# Working through mutations in an antibody Fv against an actinomycete S1 motif protein

The target is an S1 motif domain-containing protein from Actinomycetes, possibly one domain of it.

Target sequence: MSEQTLAAGDVITATVTKAVPFGVLVECAGVPGLVRGMAADPGVELRVRVVEYDAAQQRFSATRE

Starting Fv (HC is the VH, LC the VL, each numbered straight along its own chain): VH: QVQLQESGPGLVEPSGTLSLTCAVSGGSVSGWYFLTWVRQTPGTGLEWIGEIMPDIAANYNPSLKSRVTISVDKSKNQFSLKLSSVIAADTAAYYCARGKSISSYFAYWGQGTLVTVSS VL: DIQMTQSPSSLSASVGDRVSITCRASQNIKKLLNWYQQKPGKAPKLLINAASNLQSGVPSRVSGSGSGTDFTLTISSLQSEDFATYYCQQDFGILITFGQGTKVEIK

Every structure and every binding outcome below comes from a prediction model's scoring of the interface; nothing was measured.

## 1. HC A57M

For binding to the target, A57M on the starting Fv is predicted to be strongly detrimental. HC position 57 is in CDR-H2, where the parent alanine makes a small hydrophobic contact with the target's V20. The methionine that replaces it can't be placed with any confidence, so no dependable contact takes over. My inference is that a long side chain is simply too big for this spot. The parent sequence keeps A57.

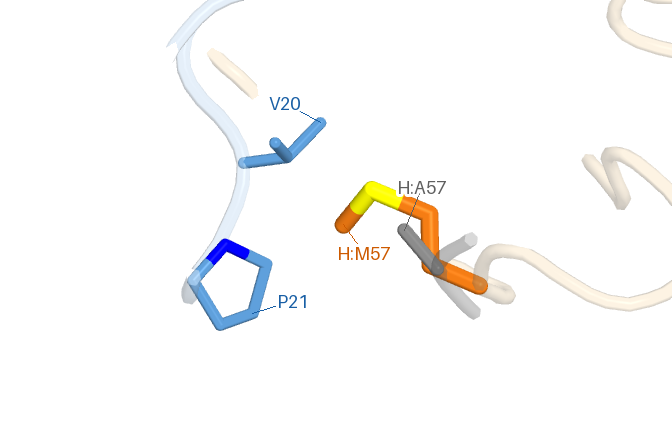
HC A57M near the target's V20 and P21, with the old side chain in gray, the new one in orange and target residues in blue. Only one of the repeated predictions is pictured each time, with dashes for its possible hydrogen bonds; some don't hold up in repeat predictions, and the text doesn't count them.

## 2. HC I102N

Given I102N, the variant is expected to surpass the parent sequence in binding the target. I102 is in CDR-H3 and makes hydrophobic contact with the target's T17, L25, V26, E27 and P32. N102 touches less, keeping only T17 and P32, but its side chain is modelled hydrogen bonding to T17 and to the backbone of V26. Elsewhere, LC K30 loses its hydrogen bond to the backbone of P42. The likely reason for the gain is polarity: asparagine can hydrogen bond here and isoleucine can't. N102 goes into the parent sequence.

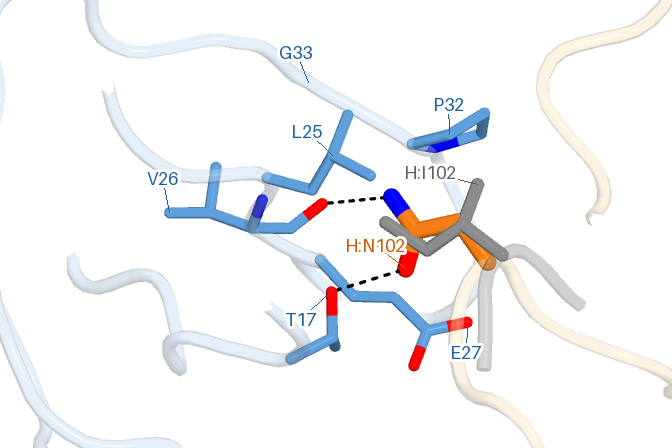
HC I102N with the target's T17, L25, V26, E27, P32 and G33.

## 3. HC I56E and HC S103R

The short version for I56E plus S103R: likely better binding. In CDR-H2, I56 sits against the target's V20 and F22. E56 keeps F22 and is modelled in a salt bridge with the target's R36. In CDR-H3, S103 hardly reaches T17, whereas R103 lies against it and hydrogen bonds to its backbone.

The neighbors shift too. HC F34 gains V20, M53 gains F22 and N59 gains P21, while N102 loses its packing on T17 and P32 and its bond to V26. The new charge pairing with R36 is a plausible contributor, but the two mutations arrive together, so neither can claim the credit. Both are carried forward.

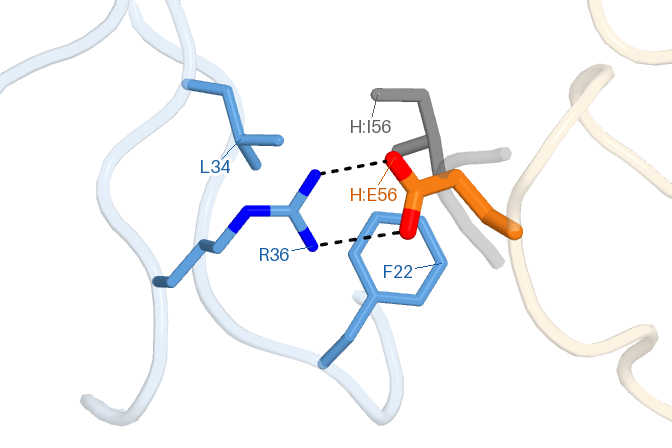
HC I56E with the target's F22, L34 and R36, the old binder laid onto the new pose.

## 4. LC I94Y

For binding to the target, I94Y is predicted to be strongly detrimental. LC I94 is in CDR-L3, lying against the target's A19, V20 and P21. Y94 still touches A19 and V20 but loses P21, and HC M53 loses its contact with F22. The probable trouble is that tyrosine is bulkier and more polar than isoleucine, in a place that is mostly hydrophobic. The parent sequence keeps I94.

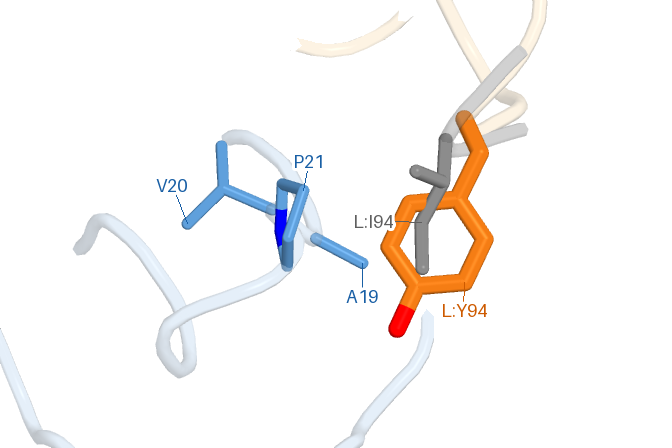
LC I94Y with the target's A19, V20 and P21.

## 5. HC A57G

Given A57G, the variant is expected to surpass the parent sequence in binding the target. This is the CDR-H2 position from round 1, now taken smaller instead of larger. Neither alanine nor glycine does more than graze the target's F22 in this background, so the changes are in the surroundings. HC W32 gains L25, and E56 gains L34 plus a hydrogen bond from its own backbone to R36. Against that, M53 loses F22 and S104 loses its packing on K18. A reasonable inference is that the smaller residue leaves its neighbors more room to settle. G57 joins the parent sequence.

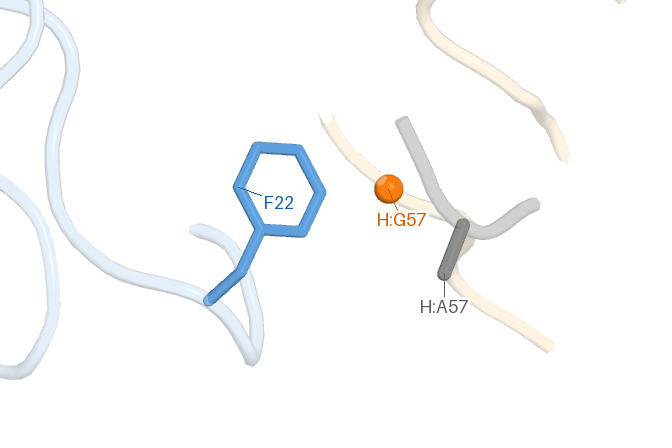
HC A57G near the target's F22.

## 6. HC E56P

The short version for E56P: likely worse binding. The parent's E56 touches the target's F22 and L34 and holds R36 twice, through a side-chain salt bridge and a backbone hydrogen bond. P56 lies against V20 and L34 and has neither link to R36.

There is some compensation, since HC D55 picks up a salt bridge with R36 and the backbone of LC G93 hydrogen bonds to K18. But HC F34 loses V20 and S104 loses its hydrogen bond to K18. Proline has no charge to offer R36, which probably accounts for part of the drop. E56 stays.

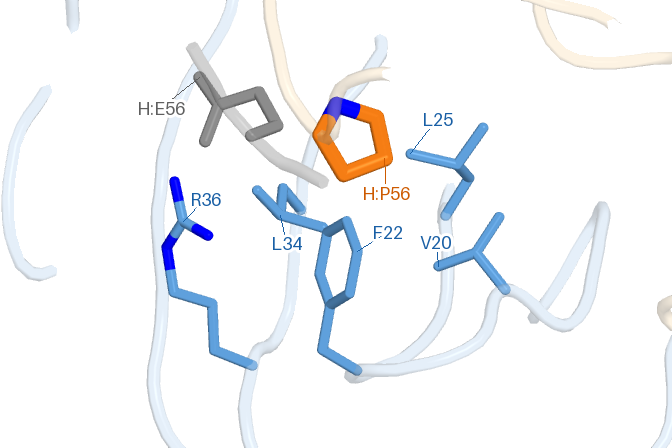
HC E56P with the target's V20, F22, L25, L34 and R36.

## 7. HC F34I

For binding to the target, F34I is predicted to be detrimental. F34 is in CDR-H1 and packs against the target's K18, V20 and L25. I34 keeps K18 and L25 but not V20. Two contacts appear nearby, a hydrogen bond from the backbone of HC G31 to R59 and packing of M53 on F22, yet they don't rescue the prediction. Isoleucine is smaller and has no aromatic ring, so it likely covers this hydrophobic patch less well. The parent sequence keeps F34.

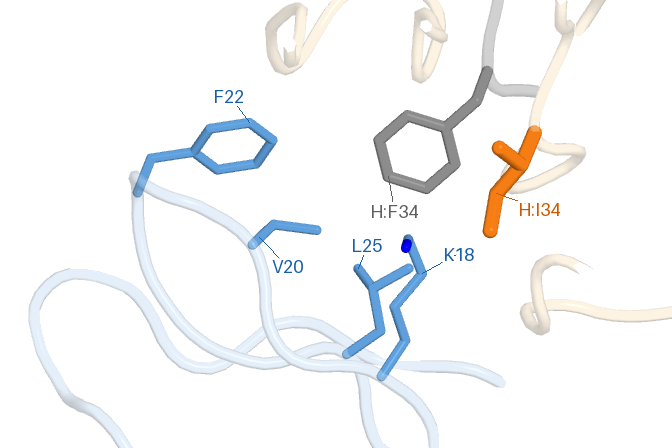
HC F34I with the target's K18, V20, F22 and L25.

## 8. HC W32S

Given W32S, the variant is expected to fall far short of the parent sequence in binding the target. W32, also in CDR-H1, spreads over the target's L25, P32, G33, L34 and R59. S32 keeps only R59, now with a hydrogen bond, and adds a backbone-to-backbone hydrogen bond with the target's Q57.

Other polar contacts form around it: the backbone of HC G31 and the residue D55 each hydrogen bond to Q57, and E56 packs on R59 while losing its backbone bond to R36. The likeliest explanation is size, as a small polar serine can't replace the broad hydrophobic contact of tryptophan. W32 stays.

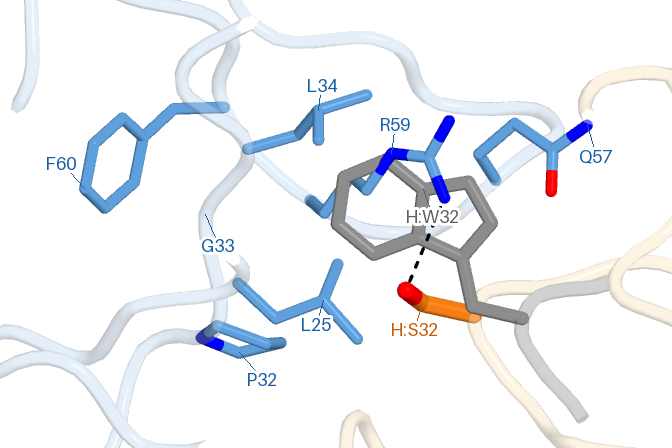
HC W32S with the target's L25, P32, G33, L34, Q57, R59 and F60.

## 9. HC R103H

The short version for R103H: likely no change. R103, in CDR-H3, packs on the target's T17 and hydrogen bonds to its backbone. H103 keeps the packing and loses the hydrogen bond. Since the prediction hardly moves, that bond probably contributes little by itself. The parent sequence stays with R103.

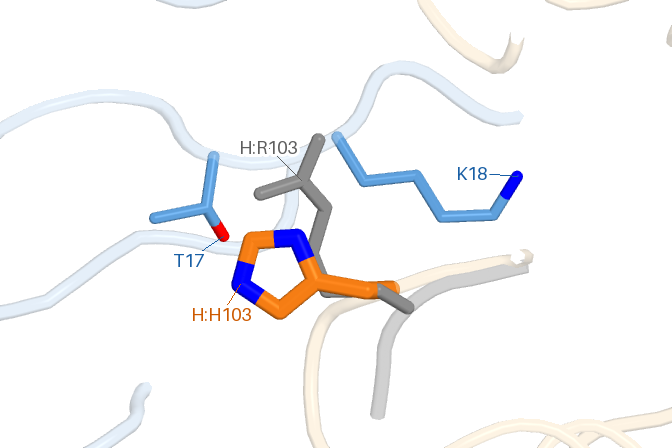
HC R103H with the target's T17 and K18.

## 10. LC L32Q and LC I94F

For binding to the target, L32Q plus I94F is predicted to be strongly detrimental. LC L32, in CDR-L1, sits on the target's P42. Q32 stays there and adds a hydrogen bond to the backbone of T17. In CDR-L3, F94 touches the same A19, V20 and P21 as I94 did.

Further off, HC N102 gains a hydrogen bond to T17 and S104 gains packing on K18, while W32 loses L25 and E56 loses its backbone bond to R36. That tally doesn't explain so large a drop, and the pair can't be split into separate effects. A larger ring at 94 is one suspect; a polar side chain at 32 is another. Both mutations are dropped.

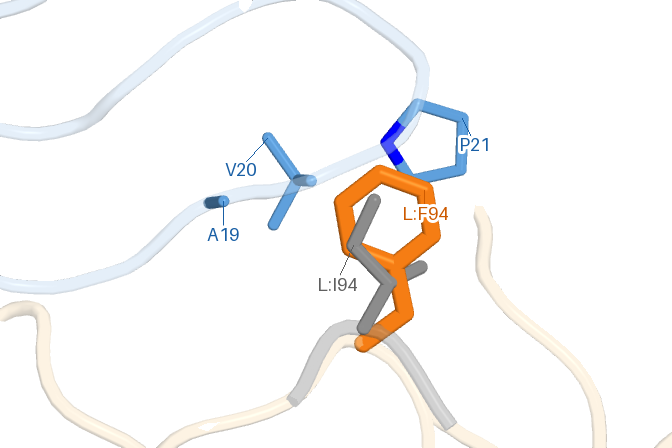
LC I94F with the target's A19, V20 and P21.

## 11. LC I94Y, on the newer parent

Given I94Y, the variant is expected to fall far short of the parent sequence in binding the target. This is the mutation from round 4, tried again now that HC G57 is in place. This time Y94 keeps all three of I94's contacts, A19, V20 and P21. The modelled losses are on the heavy chain, where W32 gives up L25 and E56 gives up its backbone bond to R36.

So a lost P21 contact can't be the general explanation. Tyrosine's size or its polar hydroxyl remains the better guess. I94 stays.

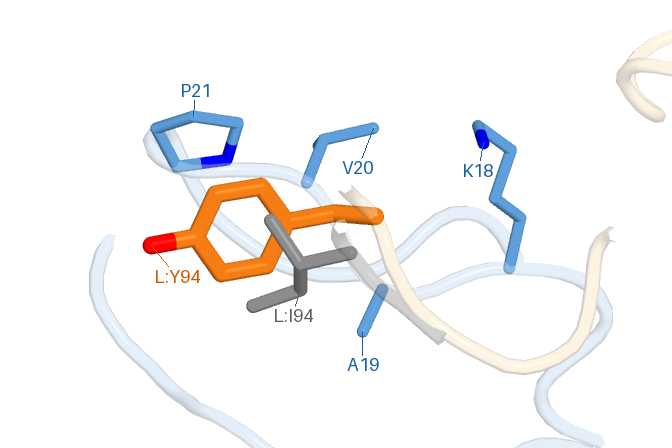
LC I94Y with the target's K18, A19, V20 and P21.

## 12. LC F92L

The short version for F92L: likely much worse binding. F92 is in CDR-L3 and packs on the target's D41 and P42. L92 isn't placed confidently, so neither contact can be counted on. Leucine is still hydrophobic, which suggests that phenylalanine's larger, aromatic side chain is what matters next to P42. The parent sequence keeps F92.

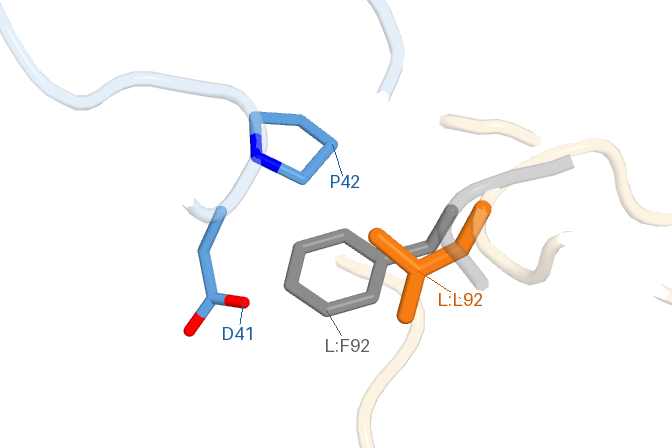
LC F92L with the target's D41 and P42.

## 13. HC G31E

For binding to the target, G31E is predicted to be neutral. G31 is in CDR-H1, at the fringe of the interface, just grazing the target's R59. E31 does no more than that. Opposite charges might have paired here, but no salt bridge is modelled, which fits the flat result. The parent sequence keeps G31.

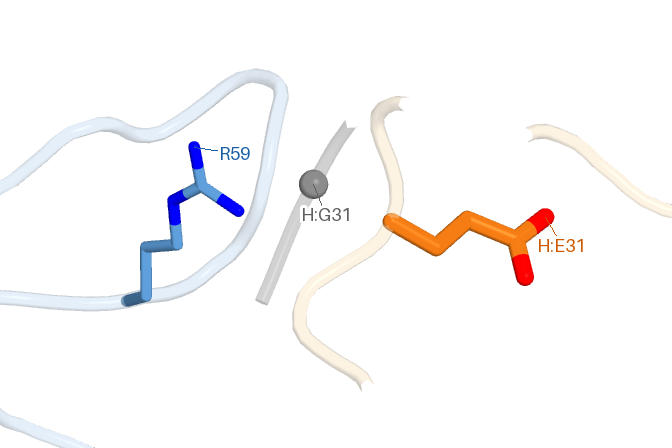
HC G31E near the target's R59.

## 14. HC G57R and LC F92D

Given G57R plus F92D, the variant is expected to fall far short of the parent sequence in binding the target. HC G57 only grazes F22, while LC F92 packs on D41 and P42. Neither R57 nor D92 gets a confident placement. Aspartate would bring a negative charge close to the target's own D41, a likely source of repulsion, and arginine is large for position 57. The two mutations come together, so their shares are unknown. Neither is kept.

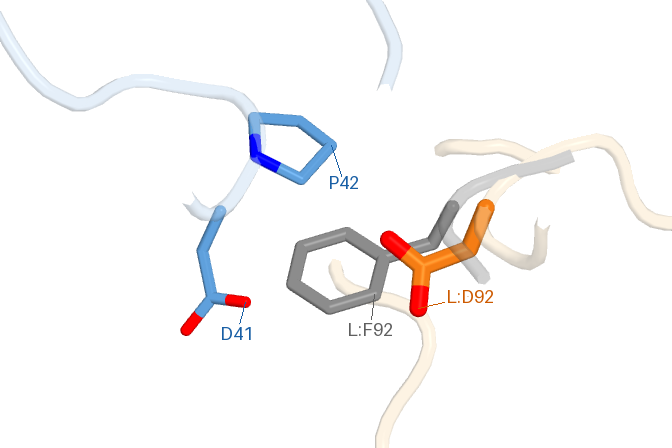
LC F92D with the target's D41 and P42.

## 15. LC I96D

The short version for I96D: likely worse binding. I96, in CDR-L3, has only marginal contact with the target's K18. D96 forms a salt bridge with it, and the backbones of LC D91 and G93 hydrogen bond to K18 as well. However, HC E51 loses its own salt bridge with K18, and E56 loses its backbone bond to R36. The likely reading is that the new charge takes over a lysine that already had a partner. I96 stays.

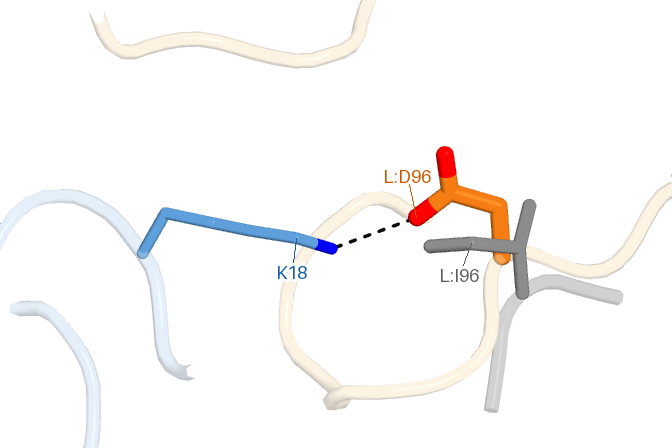
LC I96D with the target's K18.

## Where the parent sequence ends up

The best design overall is the parent left standing after round 5. It carries HC I56E, A57G, I102N and S103R, and it is predicted to bind far better than the starting Fv.

Final Fv: VH: QVQLQESGPGLVEPSGTLSLTCAVSGGSVSGWYFLTWVRQTPGTGLEWIGEIMPDEGANYNPSLKSRVTISVDKSKNQFSLKLSSVIAADTAAYYCARGKSNRSYFAYWGQGTLVTVSS VL: DIQMTQSPSSLSASVGDRVSITCRASQNIKKLLNWYQQKPGKAPKLLINAASNLQSGVPSRVSGSGSGTDFTLTISSLQSEDFATYYCQQDFGILITFGQGTKVEIK

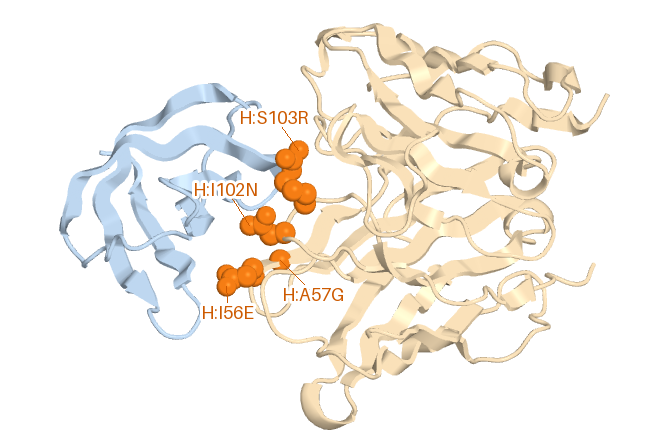
The whole final complex, target in pale blue and binder in pale orange, with the side chains that differ from the start as orange spheres.

## What this target wants from a binder

The predictions favor a hydrophobic, aromatic heavy-chain core. HC W32 covers L25, P32, G33, L34 and R59, and F34 covers K18, V20 and L25; shrinking either one costs predicted binding, most of all at W32.

On the light chain, they favor phenylalanine at 92 against D41 and P42, and isoleucine at 94 against A19, V20 and P21. Tyrosine at 94 does badly in two backgrounds, and phenylalanine there does badly alongside L32Q, so larger rings look like a poor bet.

The target's charged residues reward a partner, within limits. Glutamate at HC 56 can pair with R36 and is predicted to beat proline, though its advantage over isoleucine was only seen together with S103R. K18 is already served by HC E51, and a second acid at LC 96 doesn't help.

HC 57 should stay tiny: glycine is predicted to beat alanine, and methionine does far worse. At HC 102, asparagine is favored over isoleucine, although its modelled contacts shift as the neighbors change. HC 103 accepts arginine or histidine about equally, and HC 31 seems indifferent to glycine or glutamate, so neither looks like the place to search for large gains.